Side-chain variants of a minibinder against TabA

The target is the toxin-antitoxin biofilm protein TabA: MIIDVLANMDFYKNLNESLYKGLRFLRETDLAALPVGRYEIDGDAVFALVQEYETHLPEECRWEAHYTYTDIQYIVEGSEKMGWKALNDVVKTEDRPEEDIYFFDAEGDHFVLHAGQFAVFAPQDAHRPGLAVDEPAPVKKVVVKVAM

The starting design is a 66-residue minibinder: RDIDYTNWSTADLEVLREELLKLSWELHFVVDNSINASAEEVAAADRRYKKTHRAYKSVRAVLAAR

Here is the predicted structure of the unmutated complex.
């Protein structure tokens, strides 16, 4: 798992080529003006999902992990609280392998991302996105999916 | 048009709240995670998510006031 500001992205330049393509897209695009939708960066290997929604109460937020894709979750506007845990043995409450996702009950550490900040969640990272910091509030977020 | 839920029974609102929450999860899943959806499918799911979640909040507010 990584947490950083986009301004520091060059620290990760040599970590993985596809990951860095995702970070470049975030830096080089006027994300505030970009409509909600899907955007290809490198075919199915790297693509972005631009989202606008209201952050949720804790009972509306689930723990999840991915089988294949790594997420870069970047906050454009607003703030979002996220849970994290290093993935160990879990009991899946729901499994959608065709969509590269499964869900489970877990407990972990929580942190807040603010505008200009990103988190990287690889397949070994259990995460719980979407939480309100205090009360439900608008957020604009980009999730870059990276096949590694 | 927004639906006025204030005259619905508590039992019916509790069922509706759970159904709206589950539907909002499925719609948000498309927007948040879809590896298979087209750009148009993502945009459509986003519009439905926003409508569904607004209804969910209305139902939740009515229940909280009782």
């Amino acid at each position: 798992m990584i947490i950083d500001v986009l301004a520091n992205m060059d620290f990760y330049k040599n970590l993985n080529e596809s990951l860095y393509k995702g970070l470049r897209f975030l830096r080089e695009t006027d994300l505030a003006a970009l409509p909600v939708g899907r955007y290809e960066i490198d075919g199915d290997a790297v693509f972005a999902l631009v989202q606008e929604y209201e952050t949720h109460l804790p009972e509306e937020c689930r723990w999840e992990a991915h089988y294949t894709y790594t997420d870069i979750q970047y906050i454009v506007e607003g703030s979002e609280k996220m849970g994290w845990k290093a993935l160990n043995d879990v009991v899946k409450t729901e499994d959608r392998p065709e969509e590269d996702i499964y869900f489970f009950d877990a407990e972990g550490d929580h942190f807040v991302l603010h505008a200009g900040q990103f988190a990287v969640f690889a397949p070994q990272d259990a995460h719980r996105p979407g939480l309100a910091v205090d009360e439900p509030a608008p957020v604009k977020k980009v999730v870059v999916k990276v096949a590694m | 048009r927004d639906i006025d839920y204030t005259n619905w029974s508590t039992a019916d609102l509790e069922v509706l709240r759970e159904e709206l929450l589950k539907l909002s999860w499925e719609l948000h899943f498309v927007v948040d995670n879809s590896i298979n959806a087209s750009a148009e499918e993502v945009a459509a799911a986003d519009r439905r998510y926003k409508k569904t979640h607004r209804a969910y909040k209305s139902v939740r507010a009515v229940l909280a006031a009782r």

All structures and effects on binding described here are computed predictions rather than measurements.

Benchmarked against the starting design, the Y49F mutant ranks about equally for predicted binding. Y49, on the binder's second helix, rests against target Y53 and hydrogen-bonds to target H56. Phenylalanine keeps the ring but lacks the hydroxyl, and only grazes these two residues. The hydrogen bond therefore seems dispensable, and the starting design remains the current lead.

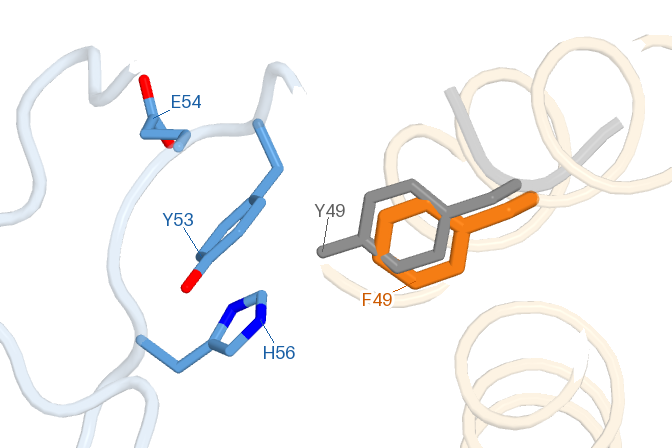
Y49F beside target Y53, E54 and H56, with the old side chain in gray, the new one in orange and target residues in blue. Here and below, any dashes link polar atoms that lie close in one sampled model; the description keeps to bonds found in a majority of the models.

Introducing L21G+I35V leaves the predicted affinity essentially unchanged. On the first helix, glycine removes the contact that L21 makes with target E60. In the loop between the helices, the shorter valine still meets target F47 and Y69, but trades target E99 for D100 and loses a backbone hydrogen bond to target R38. New contacts elsewhere, such as binder V30 against target R96, may compensate. Neither edit is retained.

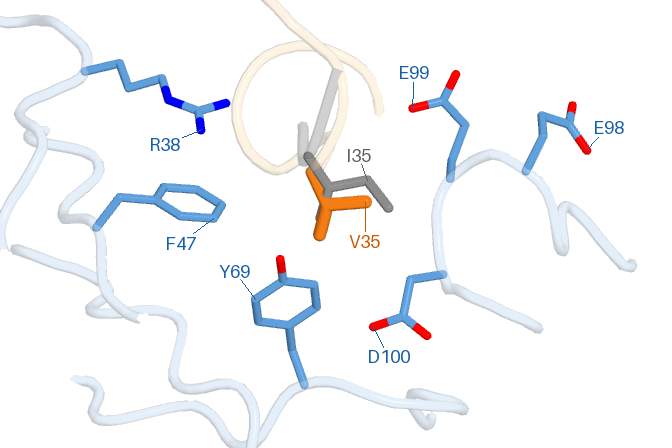
I35V among target R38, F47, Y69, E99 and D100.

The computed outcome of D32S is a gain in binding. D32, on the first helix, hydrogen-bonds to target Q51 and forms a salt bridge with target K141, but also lies near the negative charge of target E64. The small, neutral serine only brushes target L49, Q51, V143 and K145. Relief from repulsion, or from the cost of burying a charge, plausibly outweighs the lost bonds. This mutant becomes the current lead.

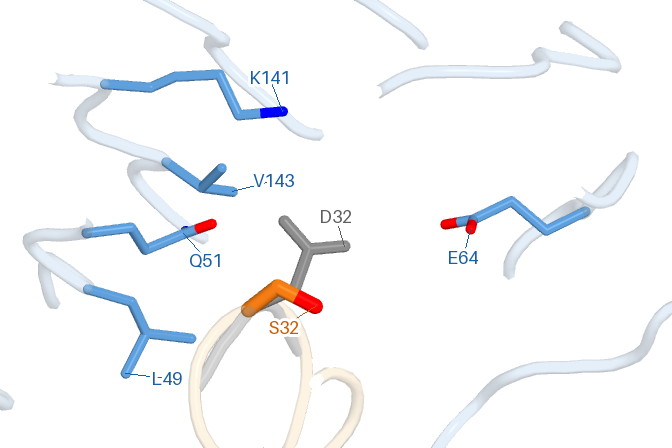
D32S with target L49, Q51, E64, K141 and V143.

Once W25M is introduced, the design is predicted to bind far more tightly. The tryptophan, also on the first helix, lies against target E60 and R62 and donates a hydrogen bond to the E60 backbone. Methionine gives up that bond but keeps both neighbours. Its flexible chain may let the helices settle better, since binder H28 now reaches target H56 and binder Y56 bonds to target E59, although binder R60 loses its salt bridge to target E60. W25M joins D32S in the current lead.

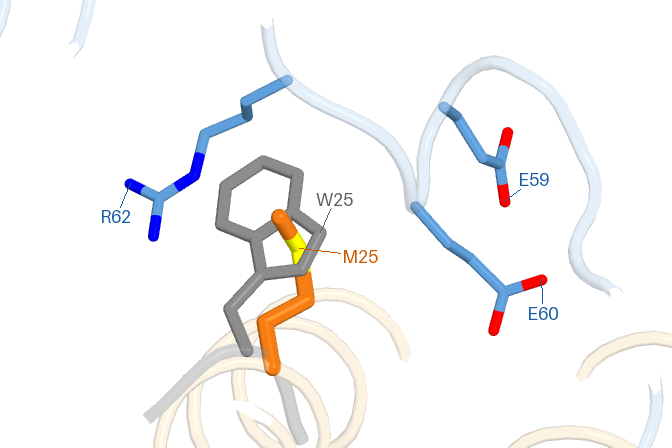
W25M next to target E59, E60 and R62.

Put simply, L16E leaves the modelled binder holding the target much as before. Neither leucine nor glutamate makes a lasting target contact from this first-helix position, which probably explains why the added charge matters so little. The current lead is unchanged.

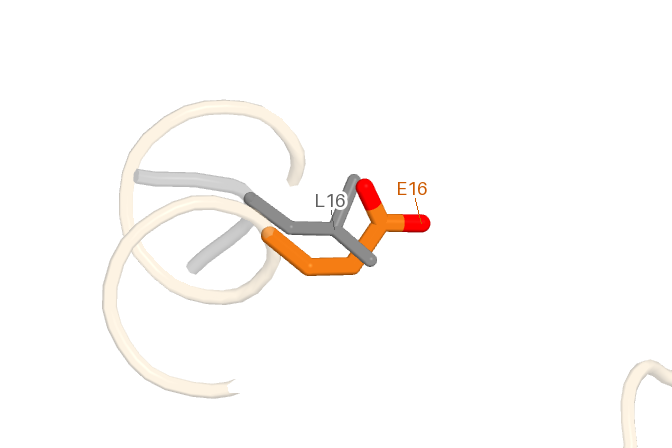
L16E, with no target residue near enough to be drawn.

Compared with the current lead, the S34G mutant ranks far lower for predicted binding. The loop serine hydrogen-bonds to target E99, whereas glycine has no side chain and instead makes a backbone bond to target R38. Binder E26 also loses its salt bridge to target R96. Removing the hydroxyl and loosening the loop may both contribute, and serine stays.

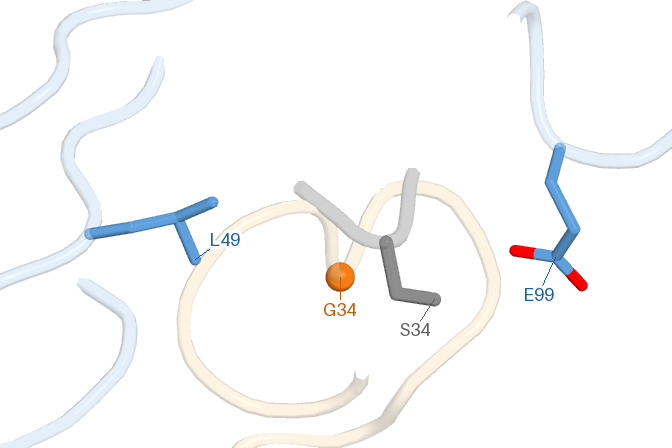
S34G near target L49 and E99.

Introducing L21R lowers the predicted affinity. An arginine might seem a natural partner for target E60, yet it scarcely reaches the residue on which leucine rests. One helical turn away, binder M25 also loses contact with target E60 and R62. Close packing appears to be worth more here than a complementary charge, and the edit is dropped.

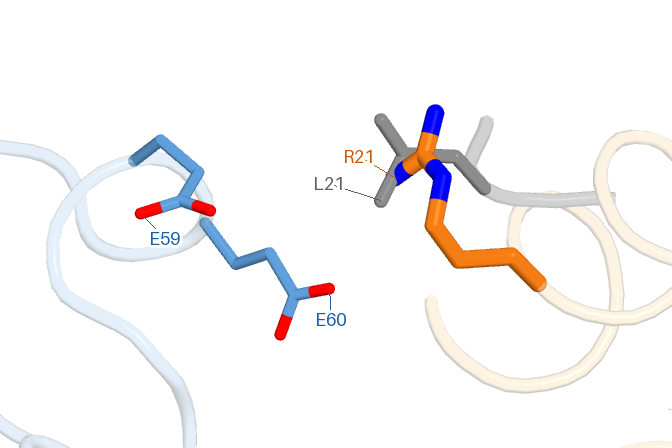
L21R alongside target E59 and E60.

The predicted outcome of K50S is a loss of binding. In the current lead, this second-helix lysine only skims target V36 and E52, and serine makes no steady contact at all. Binder N33 also loses its hydrogen bond to target E64. The direct contacts explain little, though a longer-range attraction to the acidic E52 is possible. Lysine is kept.

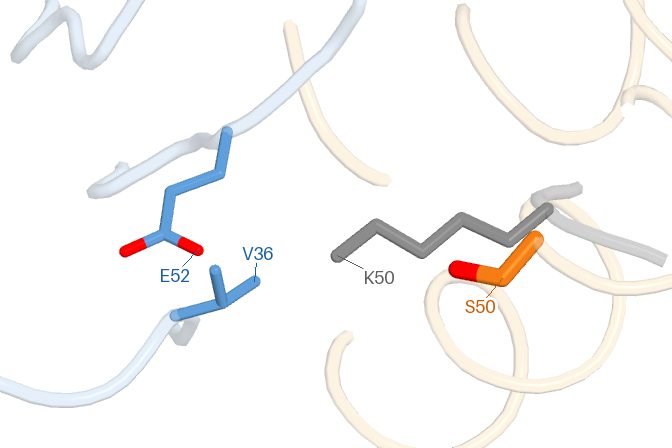
K50S with target V36 and E52.

With F29I in place, the design is expected to bind neither more tightly nor more weakly. The first-helix phenylalanine lies across target R96, E99 and I101, while isoleucine meets target F103 instead. Nearby, binder N33 exchanges its bond to target E64 for bonds to target H66 and the E99 backbone. The site seems to accommodate either hydrophobic shape, and the current lead stands.

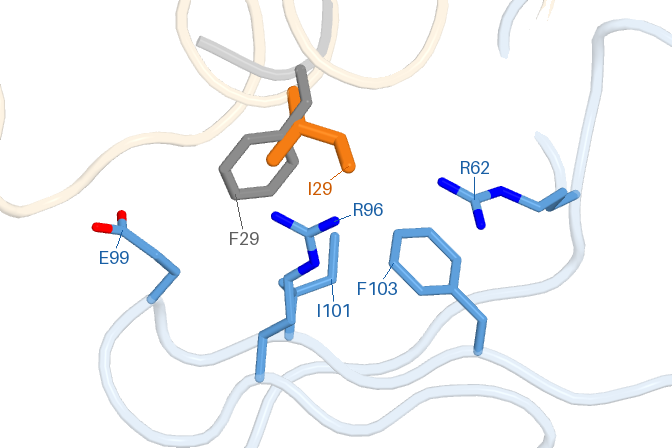
F29I among target R96, E99, I101 and F103.

In short, V31M makes no real difference to how tightly the binder is predicted to stick. Both side chains lean on target Q51 from the first helix, and the longer methionine finds no additional partner. The edit is not carried forward.

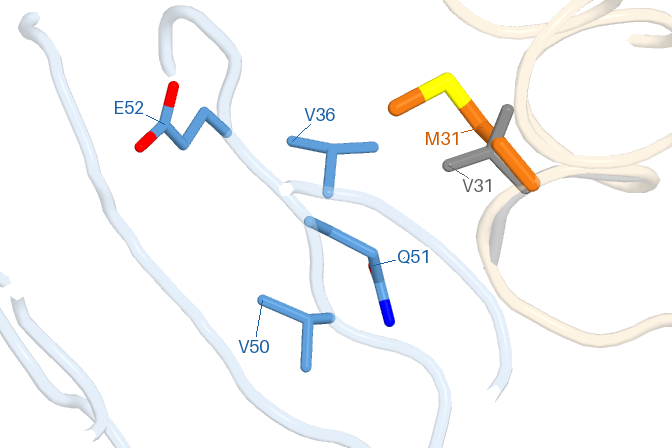
V31M beside target V36, V50, Q51 and E52.

Set against the current lead, the I35N mutant ranks far lower for computed binding. The loop isoleucine nestles against target F47, Y69 and E99. Asparagine keeps F47 and adds a hydrogen bond to the E99 backbone, but loses Y69, while binder N33 loses its bonds to target E64 and K145. Since valine is tolerated in the earlier double mutant, this aromatic patch seems to need a nonpolar partner. Isoleucine stays.

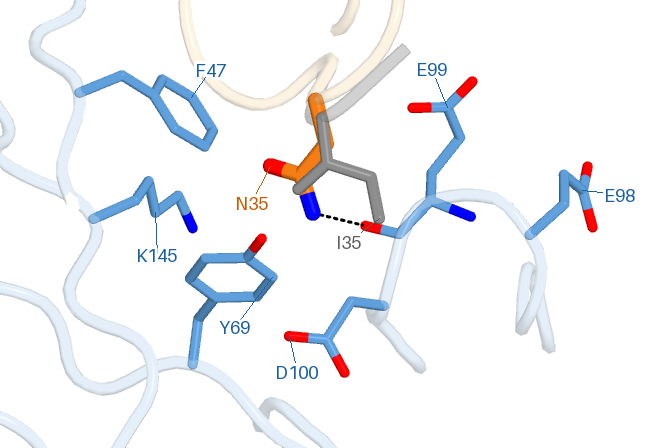
I35N with target F47, Y69, E99 and K145.

Introducing S32N sharply lowers the predicted affinity. Asparagine presses against target Q51 and hydrogen-bonds to it through both side chain and backbone, so the contacts alone do not explain the loss. Because aspartate and its neutral counterpart both fare worse than serine, charge cannot be the whole story at binder position 32. A larger polar group may be costly to fit or to strip of water here, and serine is retained.

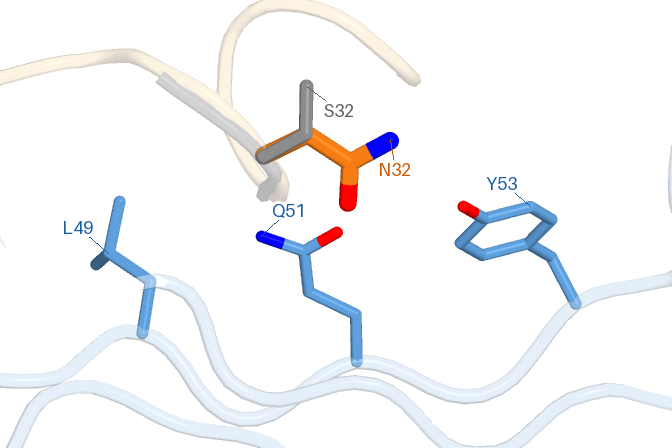
S32N next to target L49, Q51 and Y53.

The modelled outcome of H28R is weaker binding. From the first helix, the histidine ring sits against target Y53 and H56. Arginine stays on H56 and hydrogen-bonds to it and to the backbone of target E60, but leaves Y53. A compact ring may suit this aromatic surface better than a long charged chain, and the current lead keeps its histidine.

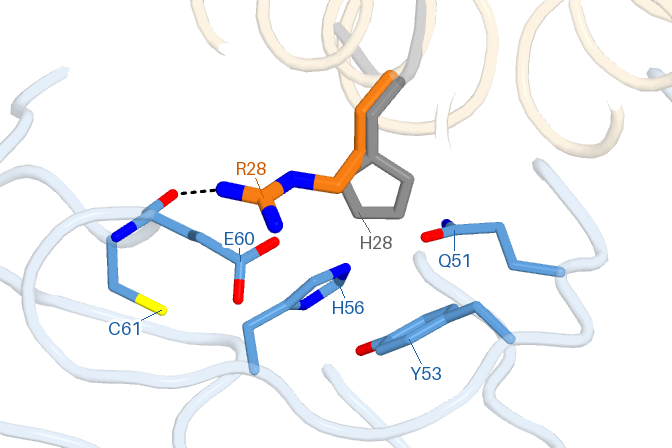
H28R among target Q51, Y53, H56 and E60.

Once H53Y is introduced, the design becomes a weaker binder in the prediction. H53, on the second helix, hydrogen-bonds to target E60, whereas the bulkier tyrosine lies against target H56. Binder H28 loses its own contact with that histidine, which suggests that the two rings compete for one surface. The edit is set aside.

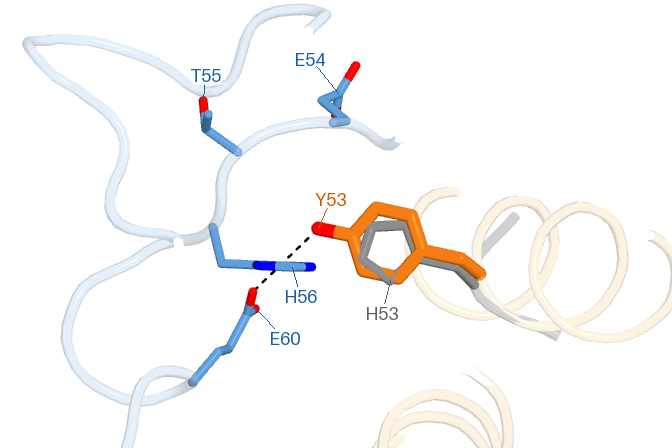
H53Y near target E54, T55, H56 and E60.

Put simply, L16E+A43V is predicted to make the binder stick more tightly. Binder position 16 still has no lasting target contact, while valine at position 43, on the second helix, just reaches target V36, which alanine does not. As L16E alone is neutral in the same background, A43V is the likelier cause, perhaps through added hydrophobic contact, though so light a touch is a thin explanation. Both edits enter the current lead.

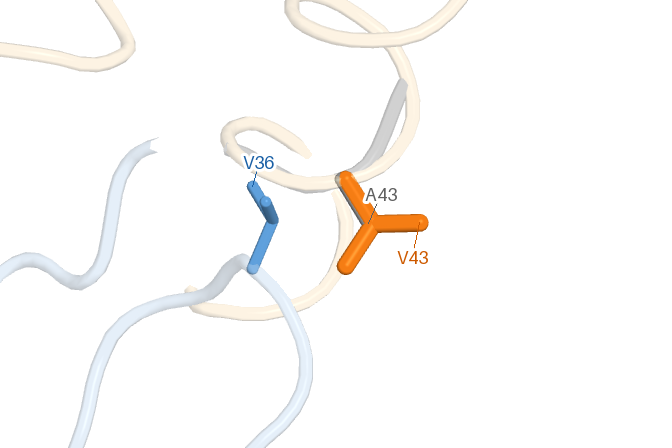
A43V beside target V36.

Benchmarked against this new lead, the S34Y mutant ranks far lower for predicted binding. Tyrosine rests on target E99 and hydrogen-bonds to target R96, but lacks the serine's bond to E99, and binder F29 loses contact with E99 too. Glycine and tyrosine thus both fare badly, suggesting that this loop position needs a small hydrogen-bond donor. Serine again stays.

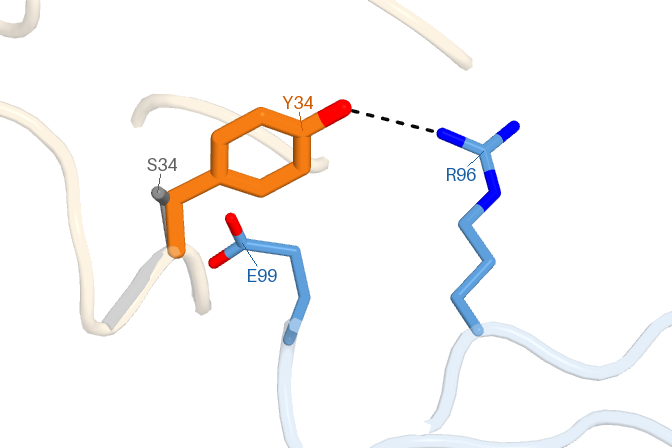
S34Y with target R96 and E99.

Introducing L21Q+E26R reduces the computed affinity. On the first helix, glutamine replaces the leucine's packing against target E60 with a hydrogen bond, and the charge reversal at position 26 removes the salt bridge to target R96. Binder M25 also comes away from target E60 and R62. Either edit could be responsible, and neither is kept.

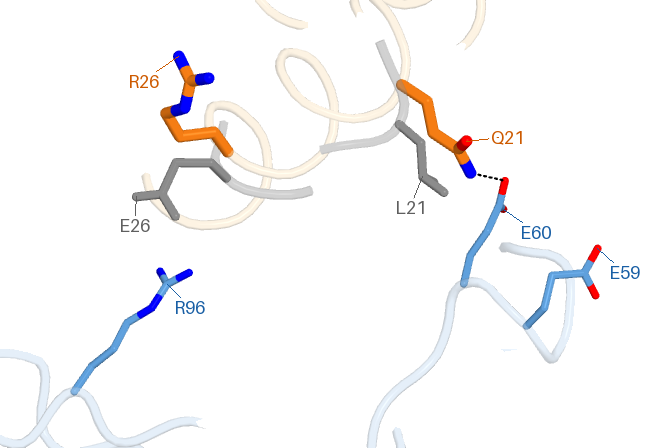
L21Q+E26R with target E59, E60 and R96.

The best design of the series, predicted to bind far better than the start, carries L16E+W25M+D32S+A43V: RDIDYTNWSTADLEVEREELLKLSMELHFVVSNSINASAEEVVAADRRYKKTHRAYKSVRAVLAAR

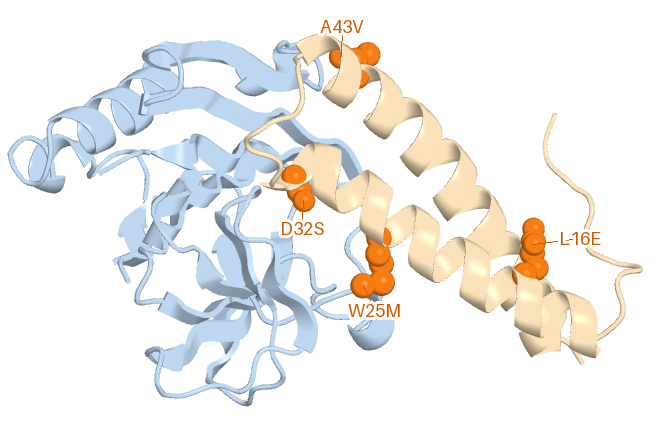
The whole final complex, with the target in pale blue, the binder in pale orange and side chains that differ from the start as orange spheres.

Taken together, the predictions favor a binder whose loop offers a small hydrogen-bond donor, S34, to target E99 and a branched hydrophobic residue, I35, to target F47 and Y69. On the first helix they favor a flexible methionine at position 25 against target E60 and R62, a histidine at 28 against target Y53 and H56, and a small serine at 32. On the second helix they prefer lysine at 50, histidine at 53 and probably valine at 43. The modelled interface also includes a salt bridge from binder E26 to target R96, and hydrogen bonds from binder N33 to target E64 and K145 and from binder N36 to target E98 and E99, although no mutant isolates these three positions.

Binder positions 29, 31 and 49 tolerate the hydrophobic replacements tried, and position 16 accepts a negative charge. The predictions argue most strongly against asparagine at 32 or 35 and against glycine or tyrosine at 34. They also disfavor arginine at 21 or 28, tryptophan at 25, aspartate at 32, serine at 50 and tyrosine at 53. Several of these side chains form extra hydrogen bonds and still rank lower, so on this surface a suitable size and polarity appear to count for more than an added bond.